# Side-chain changes in a nanobody modelled against a BRCT domain-containing protein

A lone tryptophan, in a helix near the end of the chain, was the most distinctive residue of the site examined here. The target was a BRCT domain-containing protein from Clostridium sardiniense, possibly a single domain of it, and the binder was a 122-residue nanobody.

Target sequence: MENNICKNIFDGKVIVFTGTMRESISKMREIAVNYGAKTPKAVSTRTNLVVVGKNPGKKLTKARELRIDVISEDEFWEKLSL

Starting nanobody: QVQLQESGGGLVQPGGSLTLSCAASGYTDDIPIIGWFRQAPGKENEGVAAIIVPVGYTTYADSVKGRFTISRDNAKDTVYLRMNSLKPEDTAIYYCASVELGPGGGPPQLYWGQGTQVTVSS

Here is the predicted structure of the unmutated complex.
């Protein structure tokens, strides 16, 4: 019996976090790494996903320029759910 | 080691309510995910609801949104699933499940309870 919780759902993904969230950015990055992600601080052409909280600043602008997928903090938690 | 024990299952009429409990202990991670899955006869196991502890984010399967509520009592280390407006389609064995994050970026570990039967019938 398998479900999505057991999978490394972010395996191979490079994820950048920005803005104010319900957890510290450091903790958000730690969680993502446990699900297979790499979590550099800067947005680059290698970035697959940017997760935004409140007031995300220049990292969101860069993500849009590079056409990187952007999701909200709530969408990030939804991906971790059942 | 995480241990999970469900309770609160039973027989209820359509439109009725029932609250399931999951006593959870033995966490070694800062942010466990605790949730409920269910398996009806002849059907695949499906996720029902989850809460991410301690941030409190909750999620629900579309089929139960608006009827079921997951909540947590930190003082008792207990997670609840309040089920309202129950339908025959909700009949299943309900399992509490928990995810403990792996050390050093290892894969998450999934733990299951023993299950509790919920039957919704006239």
């Amino acid at each position: 019996m398998e479900n999505n919780i057991c999978k490394n759902i972010f395996d191979g993904k490079v994820i950048v976090f920005t803005g104010t969230m319900r957890e510290s950015i450091s903790k958000m990055r730690e969680i993502a790494v446990n699900y297979g992600a790499k979590t550099p601080k800067a947005v680059s052409t290698r970035t697959n996903l940017v997760v935004v909280g409140k007031n995300p600043g220049k990292k969101l602008t860069k993500a849009r320029e590079l056409r990187i997928d952007v999701i909200s903090e709530d969408e990030f938690w939804e991906k971790l759910s059942l | 080691q995480v241990q999970l024990q469900e309770s609160g299952g039973g027989l209820v009429q359509p439109g009725g309510s029932l609250t399931l409990s999951c006593a959870a202990s033995g966490y070694t991670d800062d942010i466990p995910i605790i949730g409920w899955f269910r398996q009806a006869p002849g059907k695949e196991n499906e996720g029902v609801a989850a809460i991410i502890v301690p941030v409190g984010y909750t999620t629900y399967a579309d089929s139960v949104k608006g009827r079921f509520t997951i909540s947590r009592d930190n003082a008792k280390d207990t997670v609840y699933l309040r089920m309202n407006s129950l339908k025959p389609e909700d009949t299943a064995i309900y399992y509490c499940a928990s995810v403990e994050l792996g050390p050093g970026g290892g894969p998450p570990q999934l733990y299951w309870g023993q299950g509790t039967q919920v039957t919704v019938s006239s």

All structures and outcomes were computed, and none was confirmed by experiment. Numbering ran sequentially along each chain rather than by an antibody scheme. Each mutant was made from, and compared with, the best design up to that point, called the parent.

(1) T59I in CDR2 and P107A in CDR3 altered the starting design, which could not be placed reliably on the target. Carrying them, the binder was predicted to bind worse than the parent. It also lacked a dependable pose, so no contacts explained the loss.

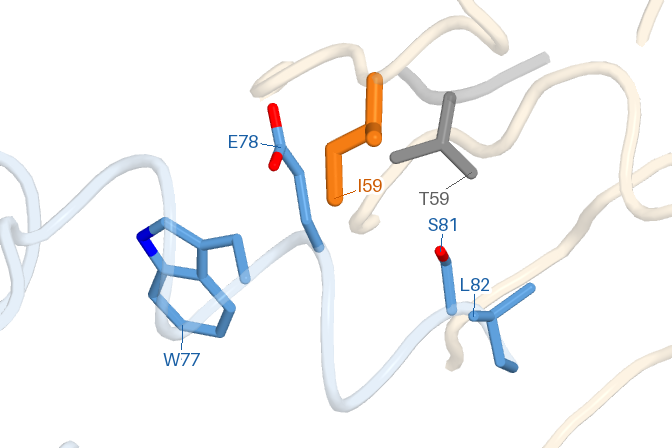
T59I near target Trp77, Glu78, Ser81 and Leu82, with the old side chain gray, the new one orange and target residues blue. These views use one predicted model apiece and draw its polar contacts as dashes; the text follows the consensus of the predictions, so the two can differ.

(2) Y57A in CDR2 accompanied P107Y and L110T in CDR3, again at positions without known contacts. As a result, predicted affinity was lost. The placement remained uncertain, and the changes were dropped.

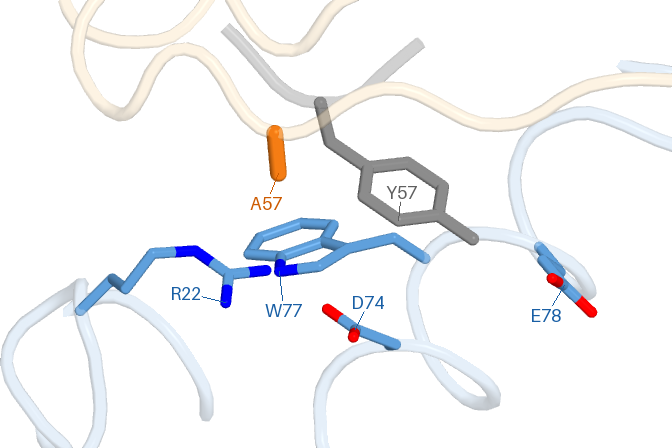
Y57A near target Arg22, Asp74, Trp77 and Glu78.

(3) V55A and Y57A trimmed CDR2, while G105Y added a ring to CDR3. Versus the parent, this mutant was expected to bind worse. No trustworthy pose emerged to show why.

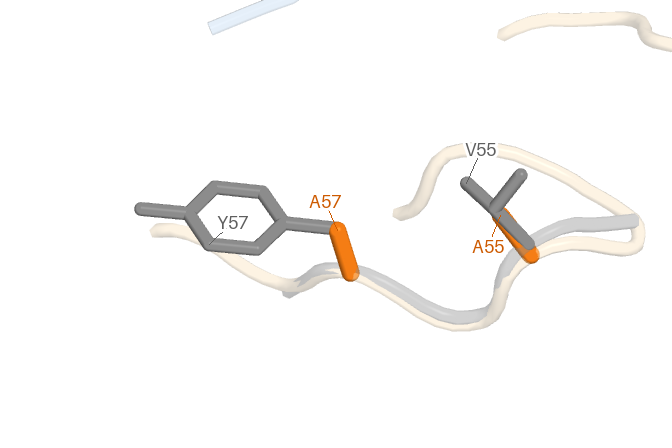
Y57A and V55A, with the old binder laid onto the new pose and no target residue near enough to draw.

(4) P32L replaced a rigid CDR1 proline and G102Q a flexible CDR3 glycine, neither with assignable contacts. Carrying both, the binder was predicted to bind far better and became the parent. A defined pose appeared, with a backbone hydrogen bond linking binder Gln102 and target Asn34, although binder Leu32 had no steady partner. More suitable loop shapes may have been responsible, but neither change was tested alone.

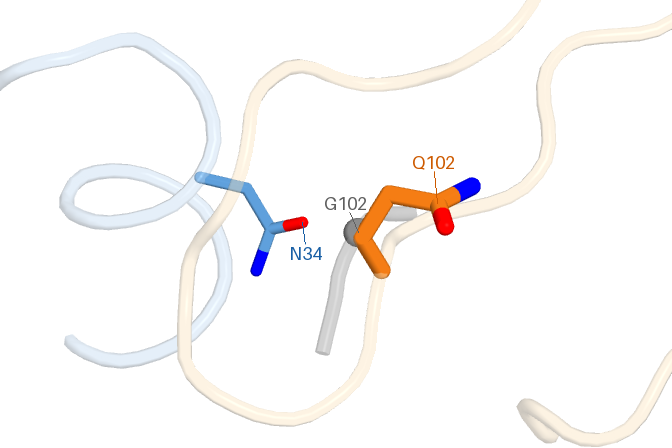
G102Q beside target Asn34.

(5) D30N and I33L both lay in CDR1. Binder Asp30 had formed a salt bridge with target Lys27 while sitting near the like-charged Glu23, and binder Ile33 had rested on target Leu82. Predicted affinity was gained, and this mutant became the parent. Asn30 only grazed target Lys27 and Glu30, Leu33 met target Ser81, and Leu32 settled against target Ile31 and Tyr35. Binder Asp29 also lost both a salt bridge and a like-charge encounter. Reduced repulsion and new hydrophobic packing plausibly outweighed the lost bridges.

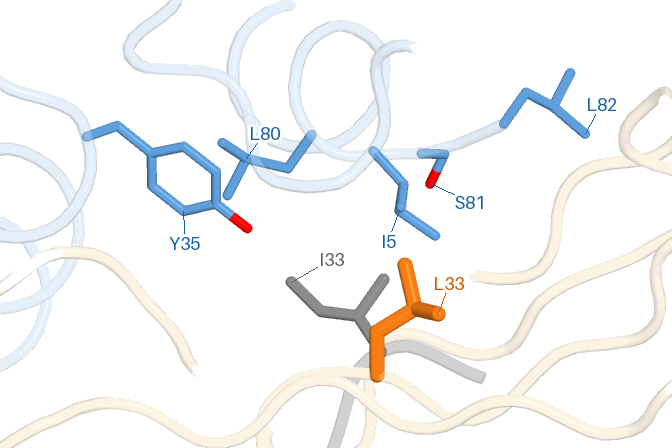
I33L among target Ile5, Tyr35, Leu80, Ser81 and Leu82.

(6) L32R, L101I and L110F replaced leucines that had touched, respectively, target Ile31 and Tyr35, Ile31 and Asn34, and Ile5 and Cys6. Versus the parent, modelled binding was far worse. The binder could no longer be placed reliably. Charged arginine facing a hydrophobic patch was one possible cause.

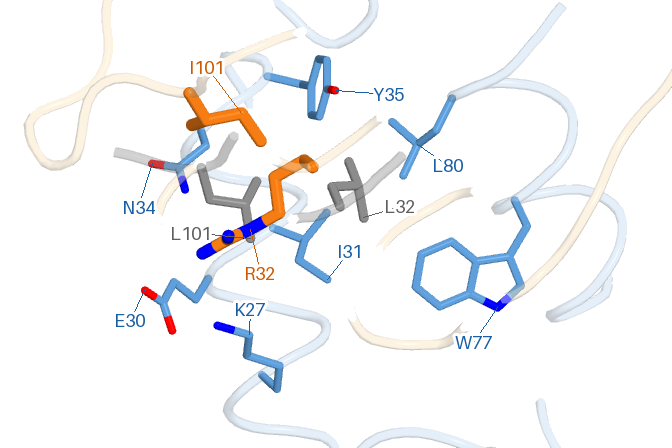
L32R and L101I near target Ile31, Asn34 and Tyr35.

(7) Y57E was combined with L101R and G105F. Binder Tyr57 had lain against target Asp74 and Trp77 and hydrogen-bonded to Glu78. In CDR3, Leu101 had covered target Ile31 and Asn34, and Gly105 had brushed target Val33 and Asn34. Carrying these changes, the binder was predicted to bind far worse. No clear pose survived, perhaps because glutamate faced acidic residues and arginine replaced hydrophobic packing.

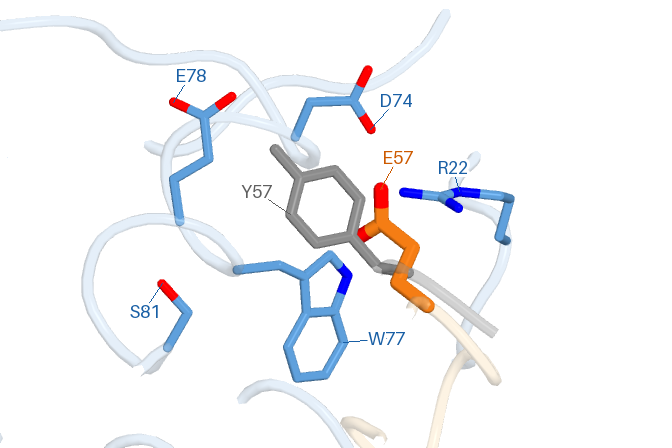
Y57E near target Asp74, Trp77 and Glu78.

(8) L32V and L101Y resized the leucines that shared target Ile31. As a result, computed affinity fell. Binder Val32 kept target Ile31 but lost Tyr35, while binder Tyr101 additionally reached target Lys27 and Glu30. CDR2 contacts rearranged, with Tyr57 leaving target Asp74 and Trp77, which suggested that a wider contact in one loop came at a cost in others.

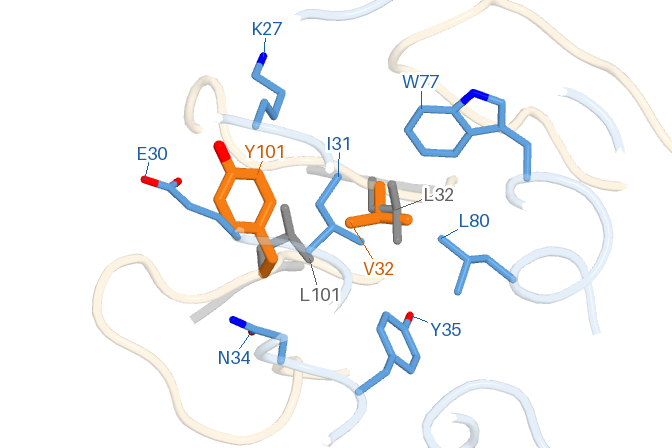
L101Y and L32V near target Lys27, Glu30, Ile31, Asn34 and Tyr35.

(9) T59H came with A97K and L110D. Binder Thr59 had hydrogen-bonded to target Ser81, Ala97 in CDR3 had lacked a steady partner, and Leu110 had touched target Ile5 and Cys6. Versus the parent, the mutant was predicted to bind better, and all three changes were kept. His59 spanned target Glu78, Ser81 and Leu82, whereas Lys97 and Asp110 only skimmed target Ile5 and Lys7, respectively. Broader packing or an acid near that lysine might have helped.

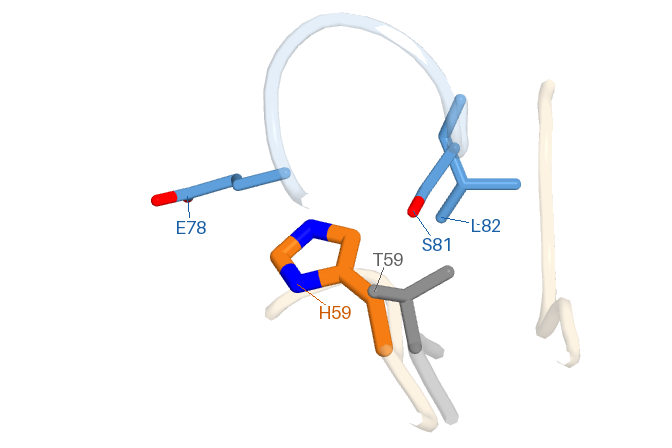
T59H beside target Glu78, Ser81 and Leu82.

(10) G56Y, G106P and D110R were made together. Gly56 in CDR2 had made no lasting contact, while Gly106 and Asp110 in CDR3 had lightly touched target Asn34 and Lys7, respectively. Much predicted affinity was lost. The pose shifted, none of the new residues held a contact, and binder Leu32 left target Ile31. Replacing glycines may have distorted the loops, and target Lys7 may have repelled the arginine.

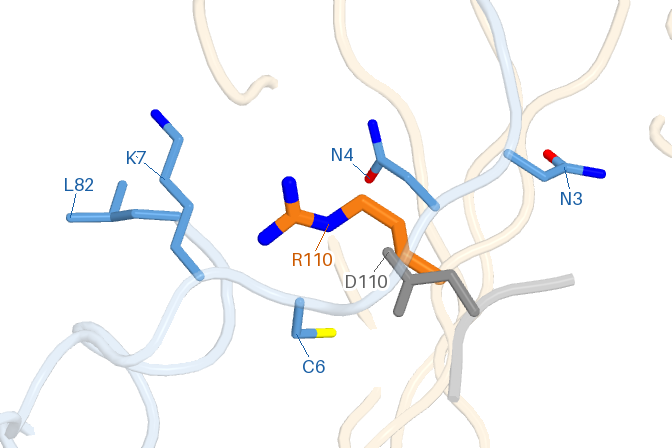
D110R near target Asn3, Asn4, Cys6 and Lys7.

(11) Y57F removed the hydroxyl from the ring lying on target Asp74, Trp77 and Glu78, and H59T reverted the histidine on target Glu78, Ser81 and Leu82. Carrying both, the binder was expected to bind like the parent, which was retained. Phe57 kept the same partners, and Thr59 regained its hydrogen bond to target Ser81. The tyrosine hydroxyl thus appeared dispensable in this setting.

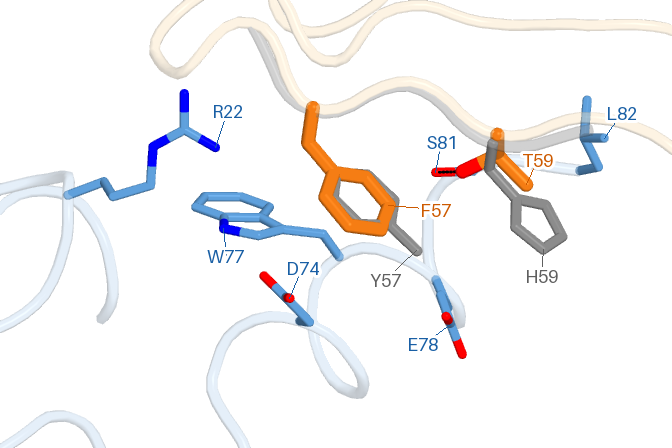
Y57F and H59T near target Asp74, Trp77, Glu78 and Ser81.

(12) Y57F, at the ring on target Trp77, was next paired with V53I, at a CDR2 position without steady contacts. Versus the parent, predicted binding was far worse. Neither new residue held the target, and binder Leu33 lost target Ser81. Because Phe57 had been tolerated alongside H59T, extra bulk at position 53 was the likelier cause, though it was not isolated.

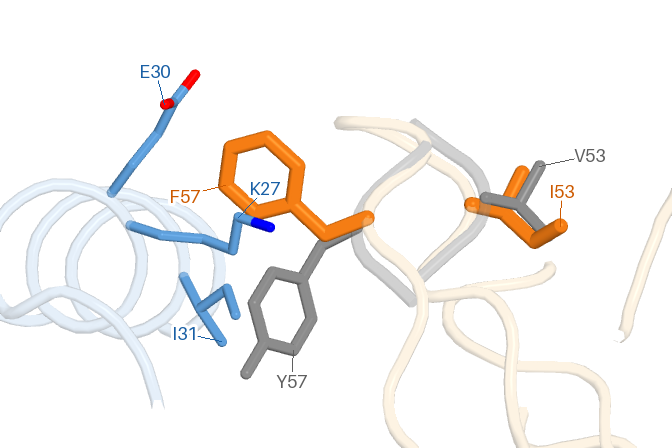
Y57F and V53I near target Lys27, Glu30 and Ile31, with the old binder laid onto the new pose.

(13) L32F, L101G and P108M altered residues that together had covered target Ile31, Asn34 and Tyr35. As a result, modelled affinity dropped sharply. Binder Phe32 extended to target Trp77 and Leu80, and binder Met108 packed widely and formed a backbone hydrogen bond with target Cys6. However, Gly101 held nothing and Gln102 lost its bond to target Asn34, so the new contacts apparently failed to compensate for a disturbed CDR3.

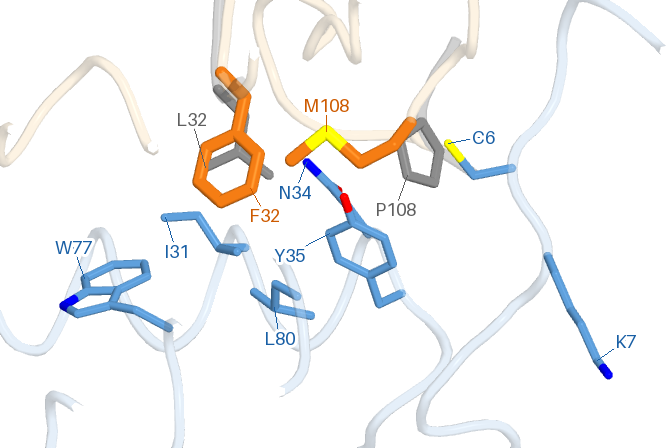
P108M and L32F near target Cys6, Ile31, Asn34, Tyr35 and Trp77.

(14) L33R and H59T replaced residues that had both leaned on target Ser81. Carrying them, the binder was predicted to bind about as well as the parent, which stayed. Arg33 hydrogen-bonded to the backbone of target Leu80 and Ser81, and Thr59 remained against that serine. Exposed carbonyls at the helix end probably accommodated the arginine.

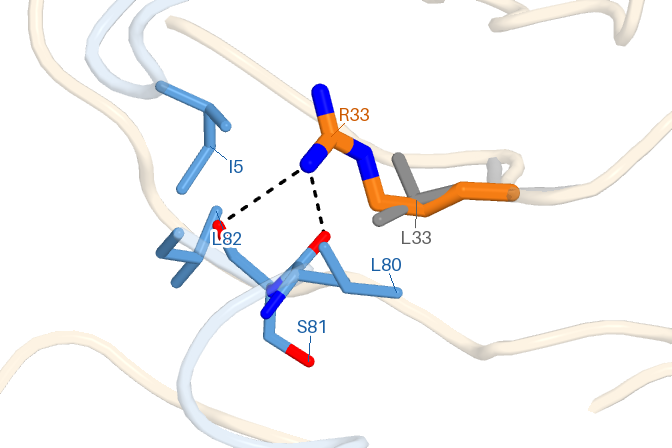
L33R near target Ile5, Leu80, Ser81 and Leu82.

(15) I52T, Q102G and D110L changed a CDR2 contact with target Trp77, the residue bonded to target Asn34, and a glancing contact with target Lys7. Predicted affinity fell steeply, and the pose became uncertain. Since earlier parents had docked with Leu110, the polar threonine or the restored glycine seemed more likely to be responsible.

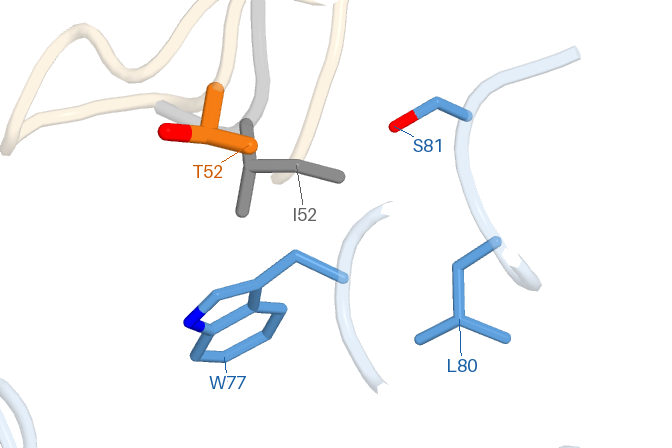
I52T near target Trp77, Leu80 and Ser81, with the mutant laid onto the parent's pose.

(16) L32V shortened the leucine on target Ile31 and Tyr35, and P108M replaced the proline on target Asn34 and Tyr35. Versus the parent, this pair was computed to bind far worse. Val32 again lost target Tyr35, although Met108 kept the proline's partners and added target Cys6 and a backbone hydrogen bond to Asn34. The leucine's reach, the proline's rigidity or both may have mattered more.

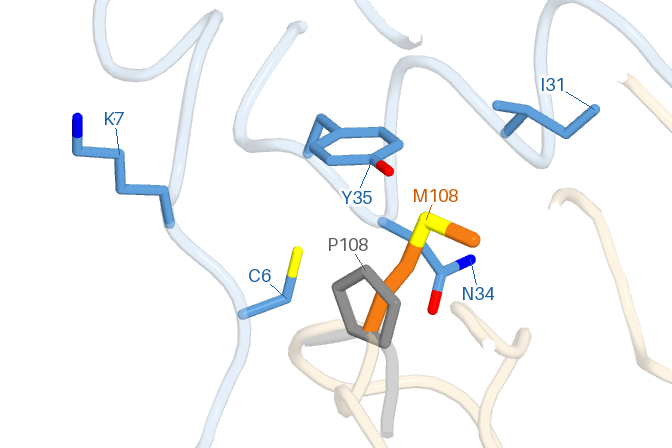
P108M near target Cys6, Asn34 and Tyr35.

(17) Y57V and H59K removed the rings lying along the target from Asp74 to Leu82. Carrying them, the binder was predicted to bind worse. Lys59 formed a salt bridge with target Glu78, but Val57 merely brushed target Arg22. The bridge presumably could not replace the aromatic packing.

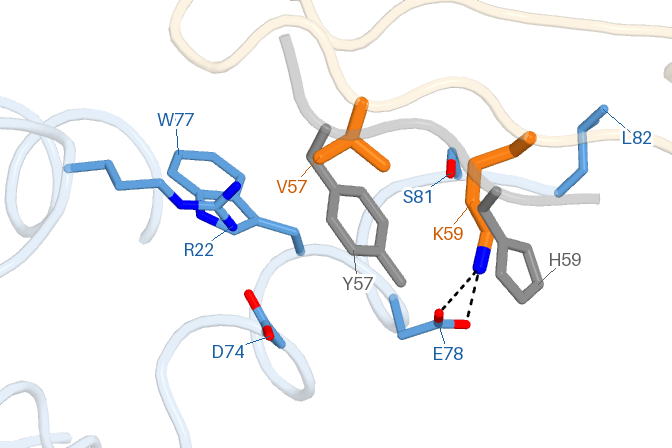
H59K and Y57V near target Arg22, Trp77, Glu78 and Ser81.

The best design overall was mutant 9, which carried D30N, P32L, I33L, T59H, A97K, G102Q and L110D. It had a confidently modelled interface and was predicted to bind far better than the start.

Final nanobody: QVQLQESGGGLVQPGGSLTLSCAASGYTDNILLIGWFRQAPGKENEGVAAIIVPVGYTHYADSVKGRFTISRDNAKDTVYLRMNSLKPEDTAIYYCKSVELQPGGGPPQDYWGQGTQVTVSS

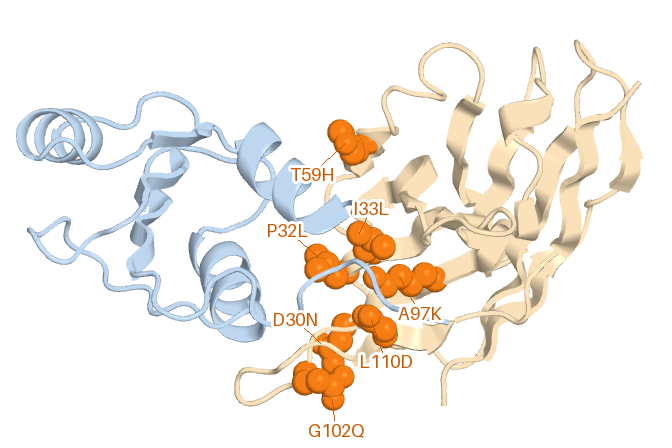
The final complex, with the target pale blue, the binder pale orange and side chains that differ from the start as orange spheres.

The predictions favored a binder covering two helical patches. Against target Ile31, Asn34 and Tyr35, they favored medium-sized hydrophobic leucines at binder positions 32 and 101, proline at 108, and Gln102 with its backbone hydrogen bond. Around target Trp77, they favored an aromatic ring at binder position 57, supported by the aliphatic Ile52 and Val55. The target's chain end was more permissive, accepting histidine or threonine at binder position 59 and leucine or arginine at 33. Framework residues completed the interface at target Met1 and Leu82.

Because changes always came in groups, the features to avoid remained inferences. The predictions disfavored mutants with charge at binder positions 32, 57 or 101, smaller side chains at those positions, or added bulk at the noncontacting positions 53 and 56. Extra contacts brought no predicted benefit when the existing fit on either helix was disturbed.